# Mutating a nanobody against the LexA repressor

The target is the bacterial LexA repressor: MAKVSHSAKAFTPKQGQYLAFIDAYTRVHRRPPAEWEMQRHFGVTPPSVHQMVLTLERAGLIRRQPGSPRSIEVLVPPDQLPVLEIPNQSVKTSVSRY

The starting nanobody, numbered sequentially along the chain like the target: QVQLVESGGGSVQAGGSLRLSCAASGSTSSIYSYGWFRQAPGKEREGVAALRVSDGKAYYANSVKGRFTVSLDNAKNTVYLQMNSLKPEDTALYYCAAGVLPGVVTFYPGFYSYWGQGTQVTVSA

All structures and binding outcomes here come from computation, with nothing measured at the bench.

## F107→Y

F107→Y, in the nanobody's CDR3, is predicted to destabilize the complex. The original phenylalanine packs against target I86, whereas the tyrosine variant cannot be placed reliably. The added hydroxyl may sit poorly at this hydrophobic contact in the starting loop. The starting design remains the baseline.

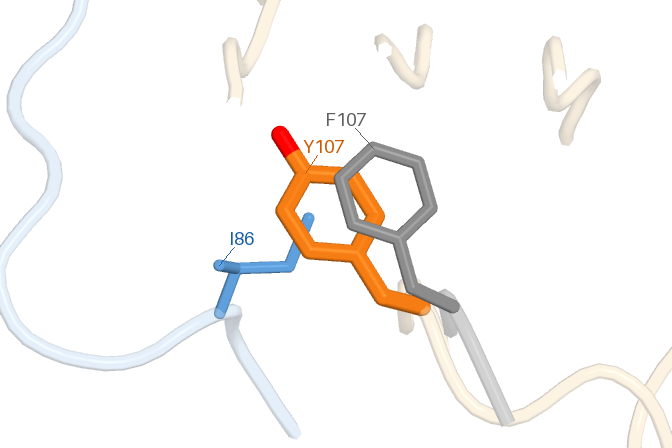
F107→Y beside target I86, with the old side chain in gray, the new one in orange and target residues in blue. Here and below, any dashes link polar atoms that lie close in one sampled model; the text follows the consensus of the predictions, so the two can differ.

## D55→S/P102→K

With D55→S in CDR2 and P102→K in CDR3, computed binding goes down sharply. Binder D55 has no consistent target contact, and P102 only grazes target R27. The variant has no dependable binding mode. Losing proline's rigidity or bringing a positive charge near R27 could be responsible, but the two mutations cannot be separated. Neither is kept.

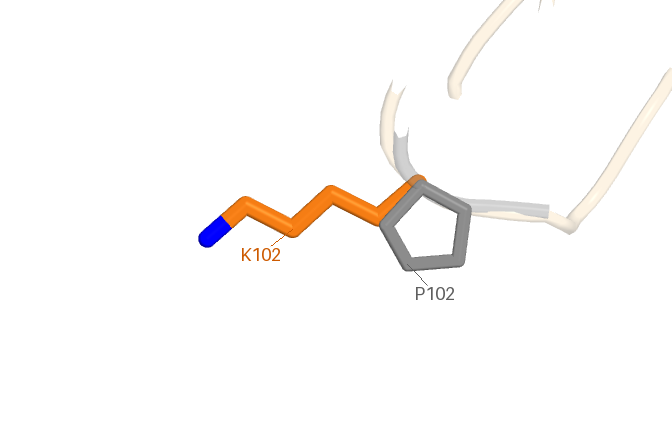
P102→K, overlaid on the earlier design's pose, with no target residue near enough to draw.

## Y34→F

Y34→F in CDR1 is predicted to be harmless, with no real gain either. Neither ring makes lasting contact with LexA, which probably explains why the hydroxyl is dispensable. Elsewhere, binder Y108 picks up packing against target Y25, while binder K65 stops packing against target Q89. The baseline is unchanged.

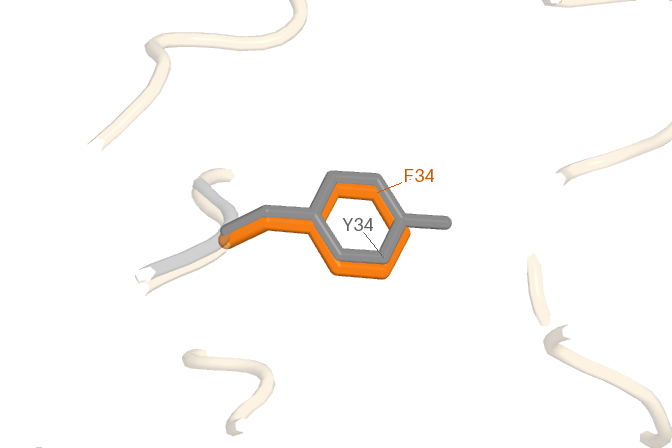
Y34→F, with no target residue close enough to be shown.

## T106→K

T106→K in CDR3 is computed to be strongly unfavorable. The threonine lightly brushes target H41, L84 and I86, and with lysine the nanobody has no convincing placement. A long, charged side chain plausibly fits badly between these largely uncharged neighbors, so even a light contact may mark a tight spot. Threonine stays.

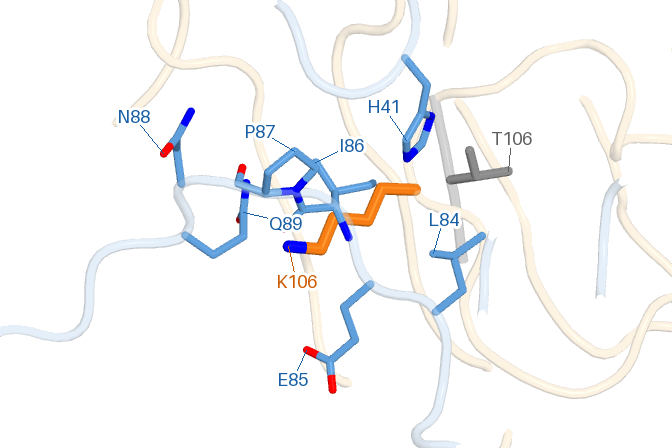
T106→K, overlaid on the earlier design's pose, with target H41 and the stretch from L84 to Q89.

## R52→L/V100→P/G103→R/S113→G

The combination R52→L/V100→P/G103→R/S113→G leaves computed binding about level. In CDR3, G103 forms a backbone-to-backbone hydrogen bond with target L84. Arginine keeps that bond, adds one to the backbone of target L81 and packs against target V83. Binder positions 100 and 113 have no persistent contact before or after.

In CDR2, R52 grazes target V83 and E85, while leucine reaches only V83. The salt bridge from binder K57 to E85 also disappears, as does the packing of binder Y59 and K65 against target Q89. Gains and losses may cancel, and the set is not carried forward.

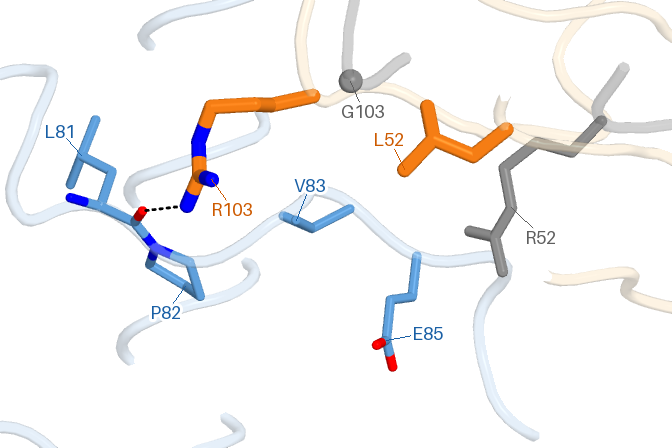
G103→R and R52→L near target L81, P82, V83 and E85.

## V104→T

V104→T in CDR3 underperforms in silico. Valine makes glancing contact with target A24, R27 and L84, and the threonine variant has no well-defined pose. The two side chains are nearly the same shape, which suggests that the problem is a hydroxyl replacing a methyl in mostly nonpolar surroundings. The baseline keeps valine.

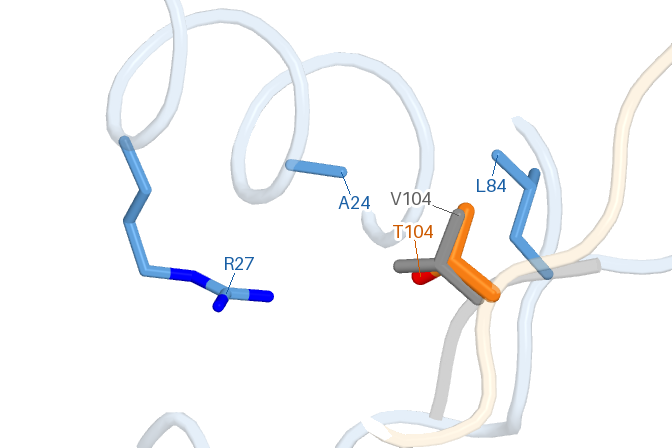
V104→T with target A24, R27 and L84.

## F111→L

F111→L in CDR3 is predicted to stabilize the complex. Phenylalanine packs against target F21, A24, Y25, V28 and L84. Leucine gives up L84 but holds on to the helical patch formed by the others. Meanwhile, binder L101 gains packing against target A24 and R27, and binder V104 against A24, although framework K65 loses its contacts with target N88 and Q89.

A smaller hydrophobic side chain seems to let the neighboring loop residues settle closer to the helix. This variant becomes the baseline.

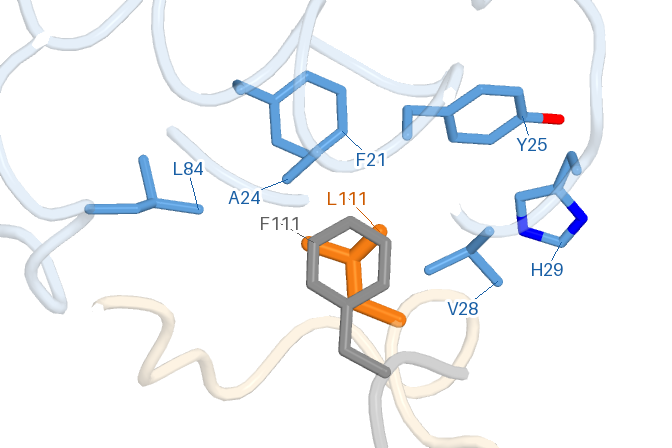
F111→L among target F21, A24, Y25, V28, H29 and L84.

## P109→W

Computed binding goes up with P109→W in CDR3. Neither proline nor tryptophan holds a steady contact with LexA, and the backbone hydrogen bond between binder G103 and target L84 is lost, so the contacts do not explain the gain. An effect on loop shape is one possibility. W109 joins L111 in the baseline.

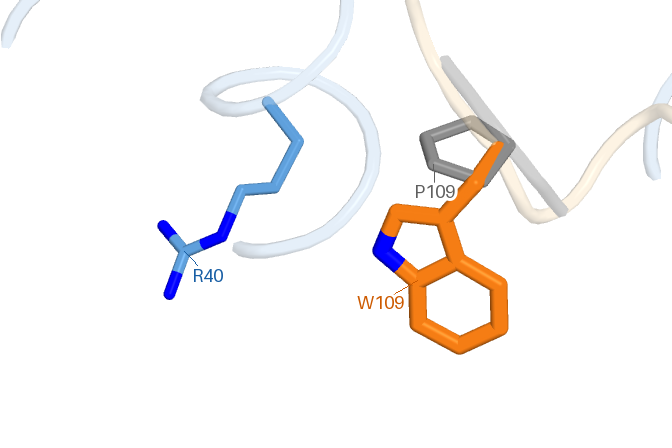
P109→W, with target R40 nearby.

## G103→R/L111→F

G103→R/L111→F, both in CDR3, is computed to be unfavorable. Where glycine only skims target V83 and L84, arginine packs on V83 and restores the L84 backbone bond, along with a hydrogen bond to the backbone of L81. Phenylalanine reaches target V28 and L84 as well as F21, A24 and Y25.

However, the pose shifts. Binder K57 and Y59 gain contacts with target E85, and binder Y108 hydrogen-bonds to target H29. Binder L101 loses its packing on target A24 and R27, and binder V105 its packing on I86. Given the earlier single mutation at 111, the returning ring is the likelier cause of the drop. The baseline stands.

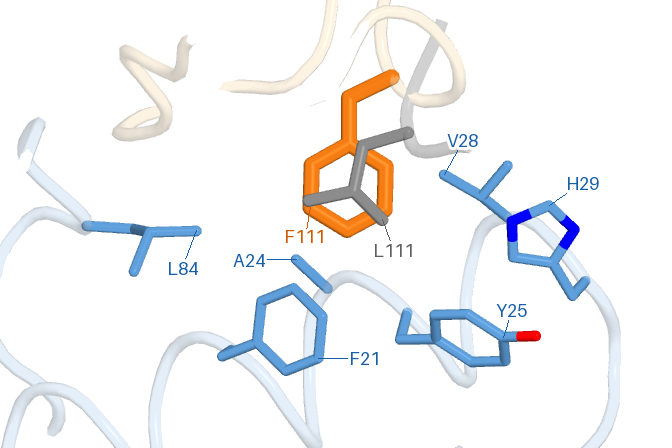
L111→F with target F21, A24, Y25, V28, H29 and L84.

## Y59→M/Y108→L

Y59→M in CDR2 with Y108→L in CDR3 is predicted to be very harmful. In the baseline, Y59 packs against target I86, and Y108 lies against target F21, Y25, E37, R40 and H41. The variant yields no trustworthy pose. Leucine probably cannot cover that broad, partly polar surface as a tyrosine ring does, though the methionine may contribute too. Both tyrosines stay.

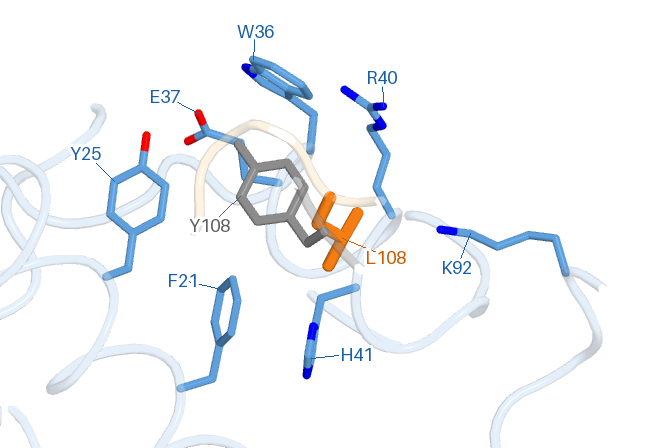
Y108→L with target residues including F21, Y25, E37, R40 and H41.

## R52→H/L101→M/V105→I/Y108→W

R52→H/L101→M/V105→I/Y108→W underperforms by a wide margin in silico. Histidine loses the faint contact of binder R52 with target V83. Methionine at 101 retains target R27 and V28 but not A24. Isoleucine at 105 still packs against target I86, and the backbones of binder 103 and 105 both gain hydrogen bonds to target L84.

Tryptophan at 108 keeps target F21, E37 and R40 and reaches W36, but lets go of Y25 and H41. Poorer packing on the helices may outweigh the added backbone bonds, although no single mutation can be blamed. None is retained.

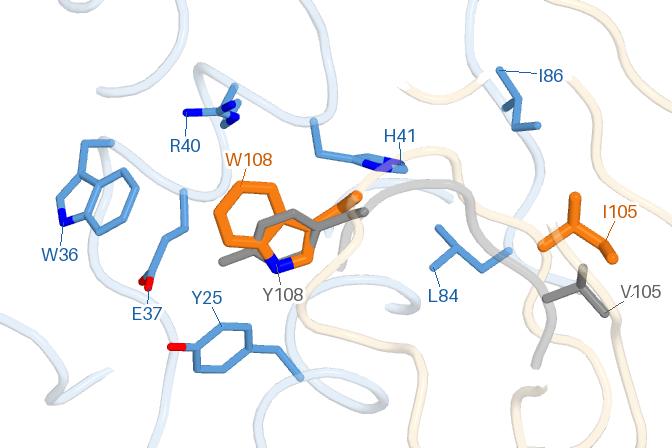
Y108→W and V105→I with target Y25, W36, E37, R40, H41, L84 and I86.

## Y59→I/G103→I/V104→I/F107→E

Computed binding falls steeply with Y59→I/G103→I/V104→I/F107→E. In the baseline, binder Y59 and F107 both pack against target I86, V104 packs against L84, and G103 lies loosely by V83 and L84. No reliable pose emerges for the variant. Glutamate puts a charge at a hydrophobic contact, and the added bulk at 103 and 104 could crowd the target loop. Either might matter, and the whole set is dropped.

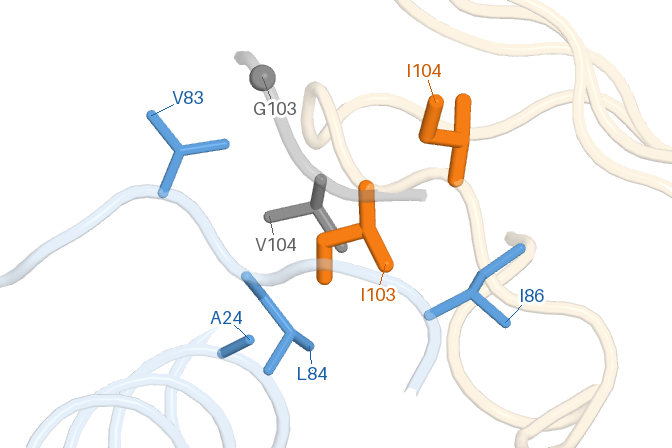
G103→I and V104→I, overlaid on the earlier design's pose, with target A24, V83, L84 and I86.

## F107→M/Y108→R

F107→M/Y108→R is predicted to destabilize the complex severely. It removes adjacent CDR3 rings, one resting on target I86 and the other on the helical surface from F21 to H41, and leaves the nanobody's placement uncertain. Arginine might pair with target E37, but it would also approach R40, and both replacements are more flexible than the rings they displace. The baseline is kept.

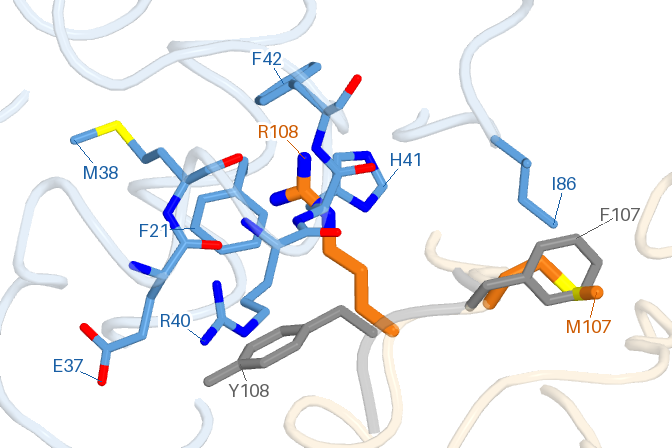
Y108→R and F107→M, overlaid on the earlier design's pose, with target residues including F21, E37, R40, H41 and I86.

## D55→N/G103→R

D55→N/G103→R outperforms the baseline in silico. Binder position 55 makes no regular target contact as either residue. At 103, arginine again replaces glycine's slight contact with packing against target V83, a hydrogen bond to the L81 backbone and backbone pairing with L84.

Arginine suits this loop because its aliphatic stem can lie on a valine while its tip donates hydrogen bonds. The same contacts appeared in variants with no predicted gain, so the surrounding sequence seems to matter, and removing the charge at 55 may help as well. Both mutations enter the baseline.

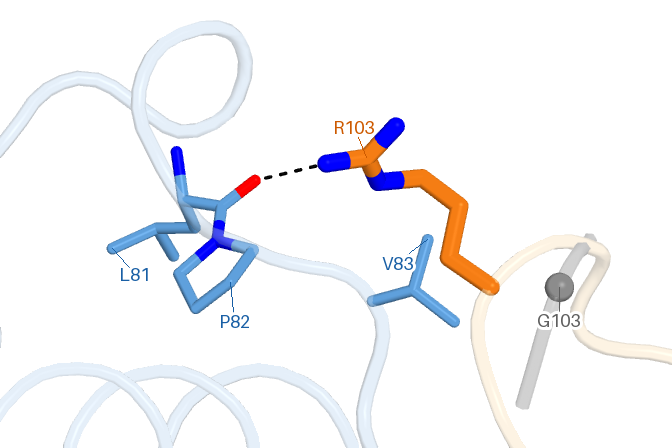
G103→R alongside target L81, P82 and V83.

## F107→Y on the L111/W109/N55/R103 baseline

On this background, F107→Y is computed to be strongly unfavorable. Tyrosine packs against target I86 just as phenylalanine does, so the contacts offer no explanation. The hydroxyl may carry a cost in this version of the loop, and phenylalanine remains in the baseline.

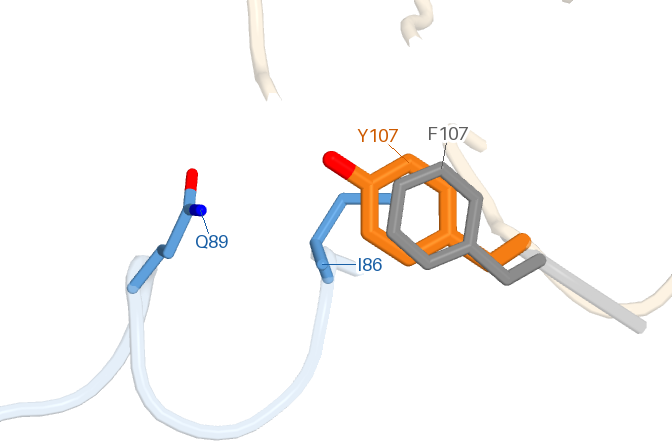
F107→Y next to target I86 and Q89.

## Y108→I

Y108→I sends computed binding far down. Isoleucine still touches target F21 and H41, but loses the tyrosine's packing against Y25, E37 and R40. Binder V105 also trades its packing on target I86 for a backbone hydrogen bond to it.

This variant isolates position 108, and it suggests that hydrophobicity alone is insufficient: the site appears to need tyrosine's reach and flat shape. Y108 stays.

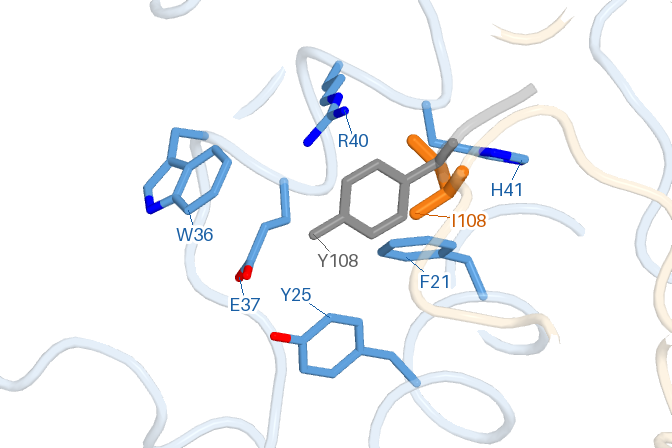
Y108→I with target F21, Y25, W36, E37, R40 and H41.

## Y32→S/G99→I/F107→Y/W109→E

Y32→S in CDR1 together with G99→I/F107→Y/W109→E in CDR3 is predicted to be helpful. Binder positions 32, 99 and 109 have no stable target contact before or after, and the ring at 107 still packs against target I86. Binder R52 now packs against target V83, and binder V105 gains a backbone hydrogen bond to I86. The salt bridges from binder E44 to target R40 and from R52 to target E85 are lost.

F107→Y alone was predicted to be harmful both times, so its companions presumably accommodate or outweigh it, perhaps by reshaping CDR3. Which of them matters is unresolved. All four are carried into the baseline.

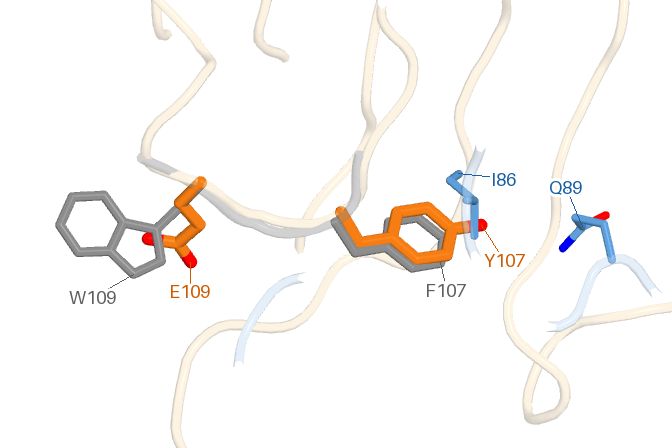
F107→Y and W109→E, with target I86 and Q89.

## R52→L/Y59→R/Y108→S/L111→M

R52→L/Y59→R/Y108→S/L111→M is predicted to be highly destabilizing. In the baseline, binder R52 rests on target V83, Y59 hydrogen-bonds to E85 and packs against E85, I86 and Q89, and Y108 and L111 cover the helical surface. The variant has no credible pose. Serine is probably too small to stand in for Y108, but several contacts are altered at once. The baseline holds.

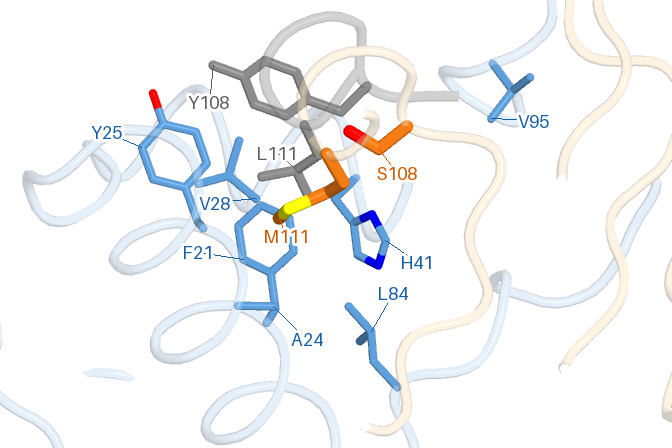
L111→M and Y108→S with target F21, A24, Y25, V28, H41, L84 and V95.

## Y59→R/R103→L/V105→Y/T106→K

Y59→R/R103→L/V105→Y/T106→K is also computed to be very unfavorable, and its pose is unresolved. It replaces binder Y59, R103 and V105, which together line the target loop from L81 to Q89, plus T106, which hydrogen-bonds to target H41. Leucine has no side-chain donor for the L81 backbone, and tyrosine may be too bulky at 105. T106→K was already predicted to be very harmful alone, so the others cannot be judged individually. The set is discarded.

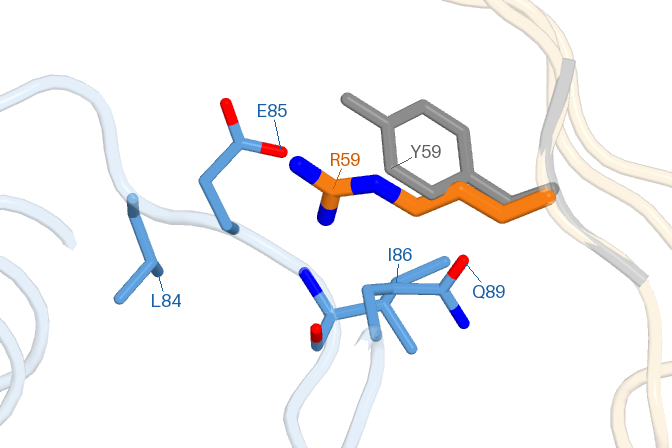
Y59→R, overlaid on the earlier design's pose, with target L84, E85, I86 and Q89.

## The resulting design and what LexA favors

The best design overall carries Y32→S/D55→N/G99→I/G103→R/F107→Y/P109→E/F111→L. It far outperforms the start in silico and has a confidently modelled interface.

Its sequence is: QVQLVESGGGSVQAGGSLRLSCAASGSTSSISSYGWFRQAPGKEREGVAALRVSNGKAYYANSVKGRFTVSLDNAKNTVYLQMNSLKPEDTALYYCAAIVLPRVVTYYEGLYSYWGQGTQVTVSA

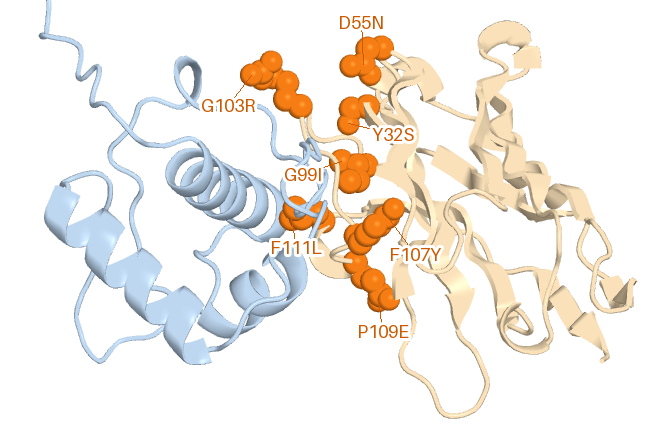
The whole final complex, with LexA in pale blue, the nanobody in pale orange and the side chains that differ from the start as orange spheres.

The predictions favor a CDR3 that spans LexA's helical surface and its L81 to Q89 loop. On the helices, they favor tyrosine at binder 108, covering target F21, Y25, E37, R40 and H41. Every variant replacing it fares much worse in silico, though only isoleucine was tried alone. Leucine is preferred to phenylalanine at binder 111 and shares the patch around target A24 and V28 with binder L101. Binder T106 hydrogen-bonds to target H41, and the G110 backbone to H29.

Along the target loop, the favored arrangement pairs the backbones of binder 103 and 105 with target L84 and I86. Arginine at 103 adds contacts with L81 and V83, and small hydrophobic valines at 104 and 105 pack against L84 and I86. Binder Y59 and an aromatic ring at 107 also rest on I86, with Y59 hydrogen-bonding to target E85.

The predictions argue against lysine at binder 106, a polar substitute for V104, shrinking Y108, and introducing Y107 on its own. Salt bridges to target R40 and E85 appear expendable, while positions without steady contact, such as binder 109, can still change computed binding.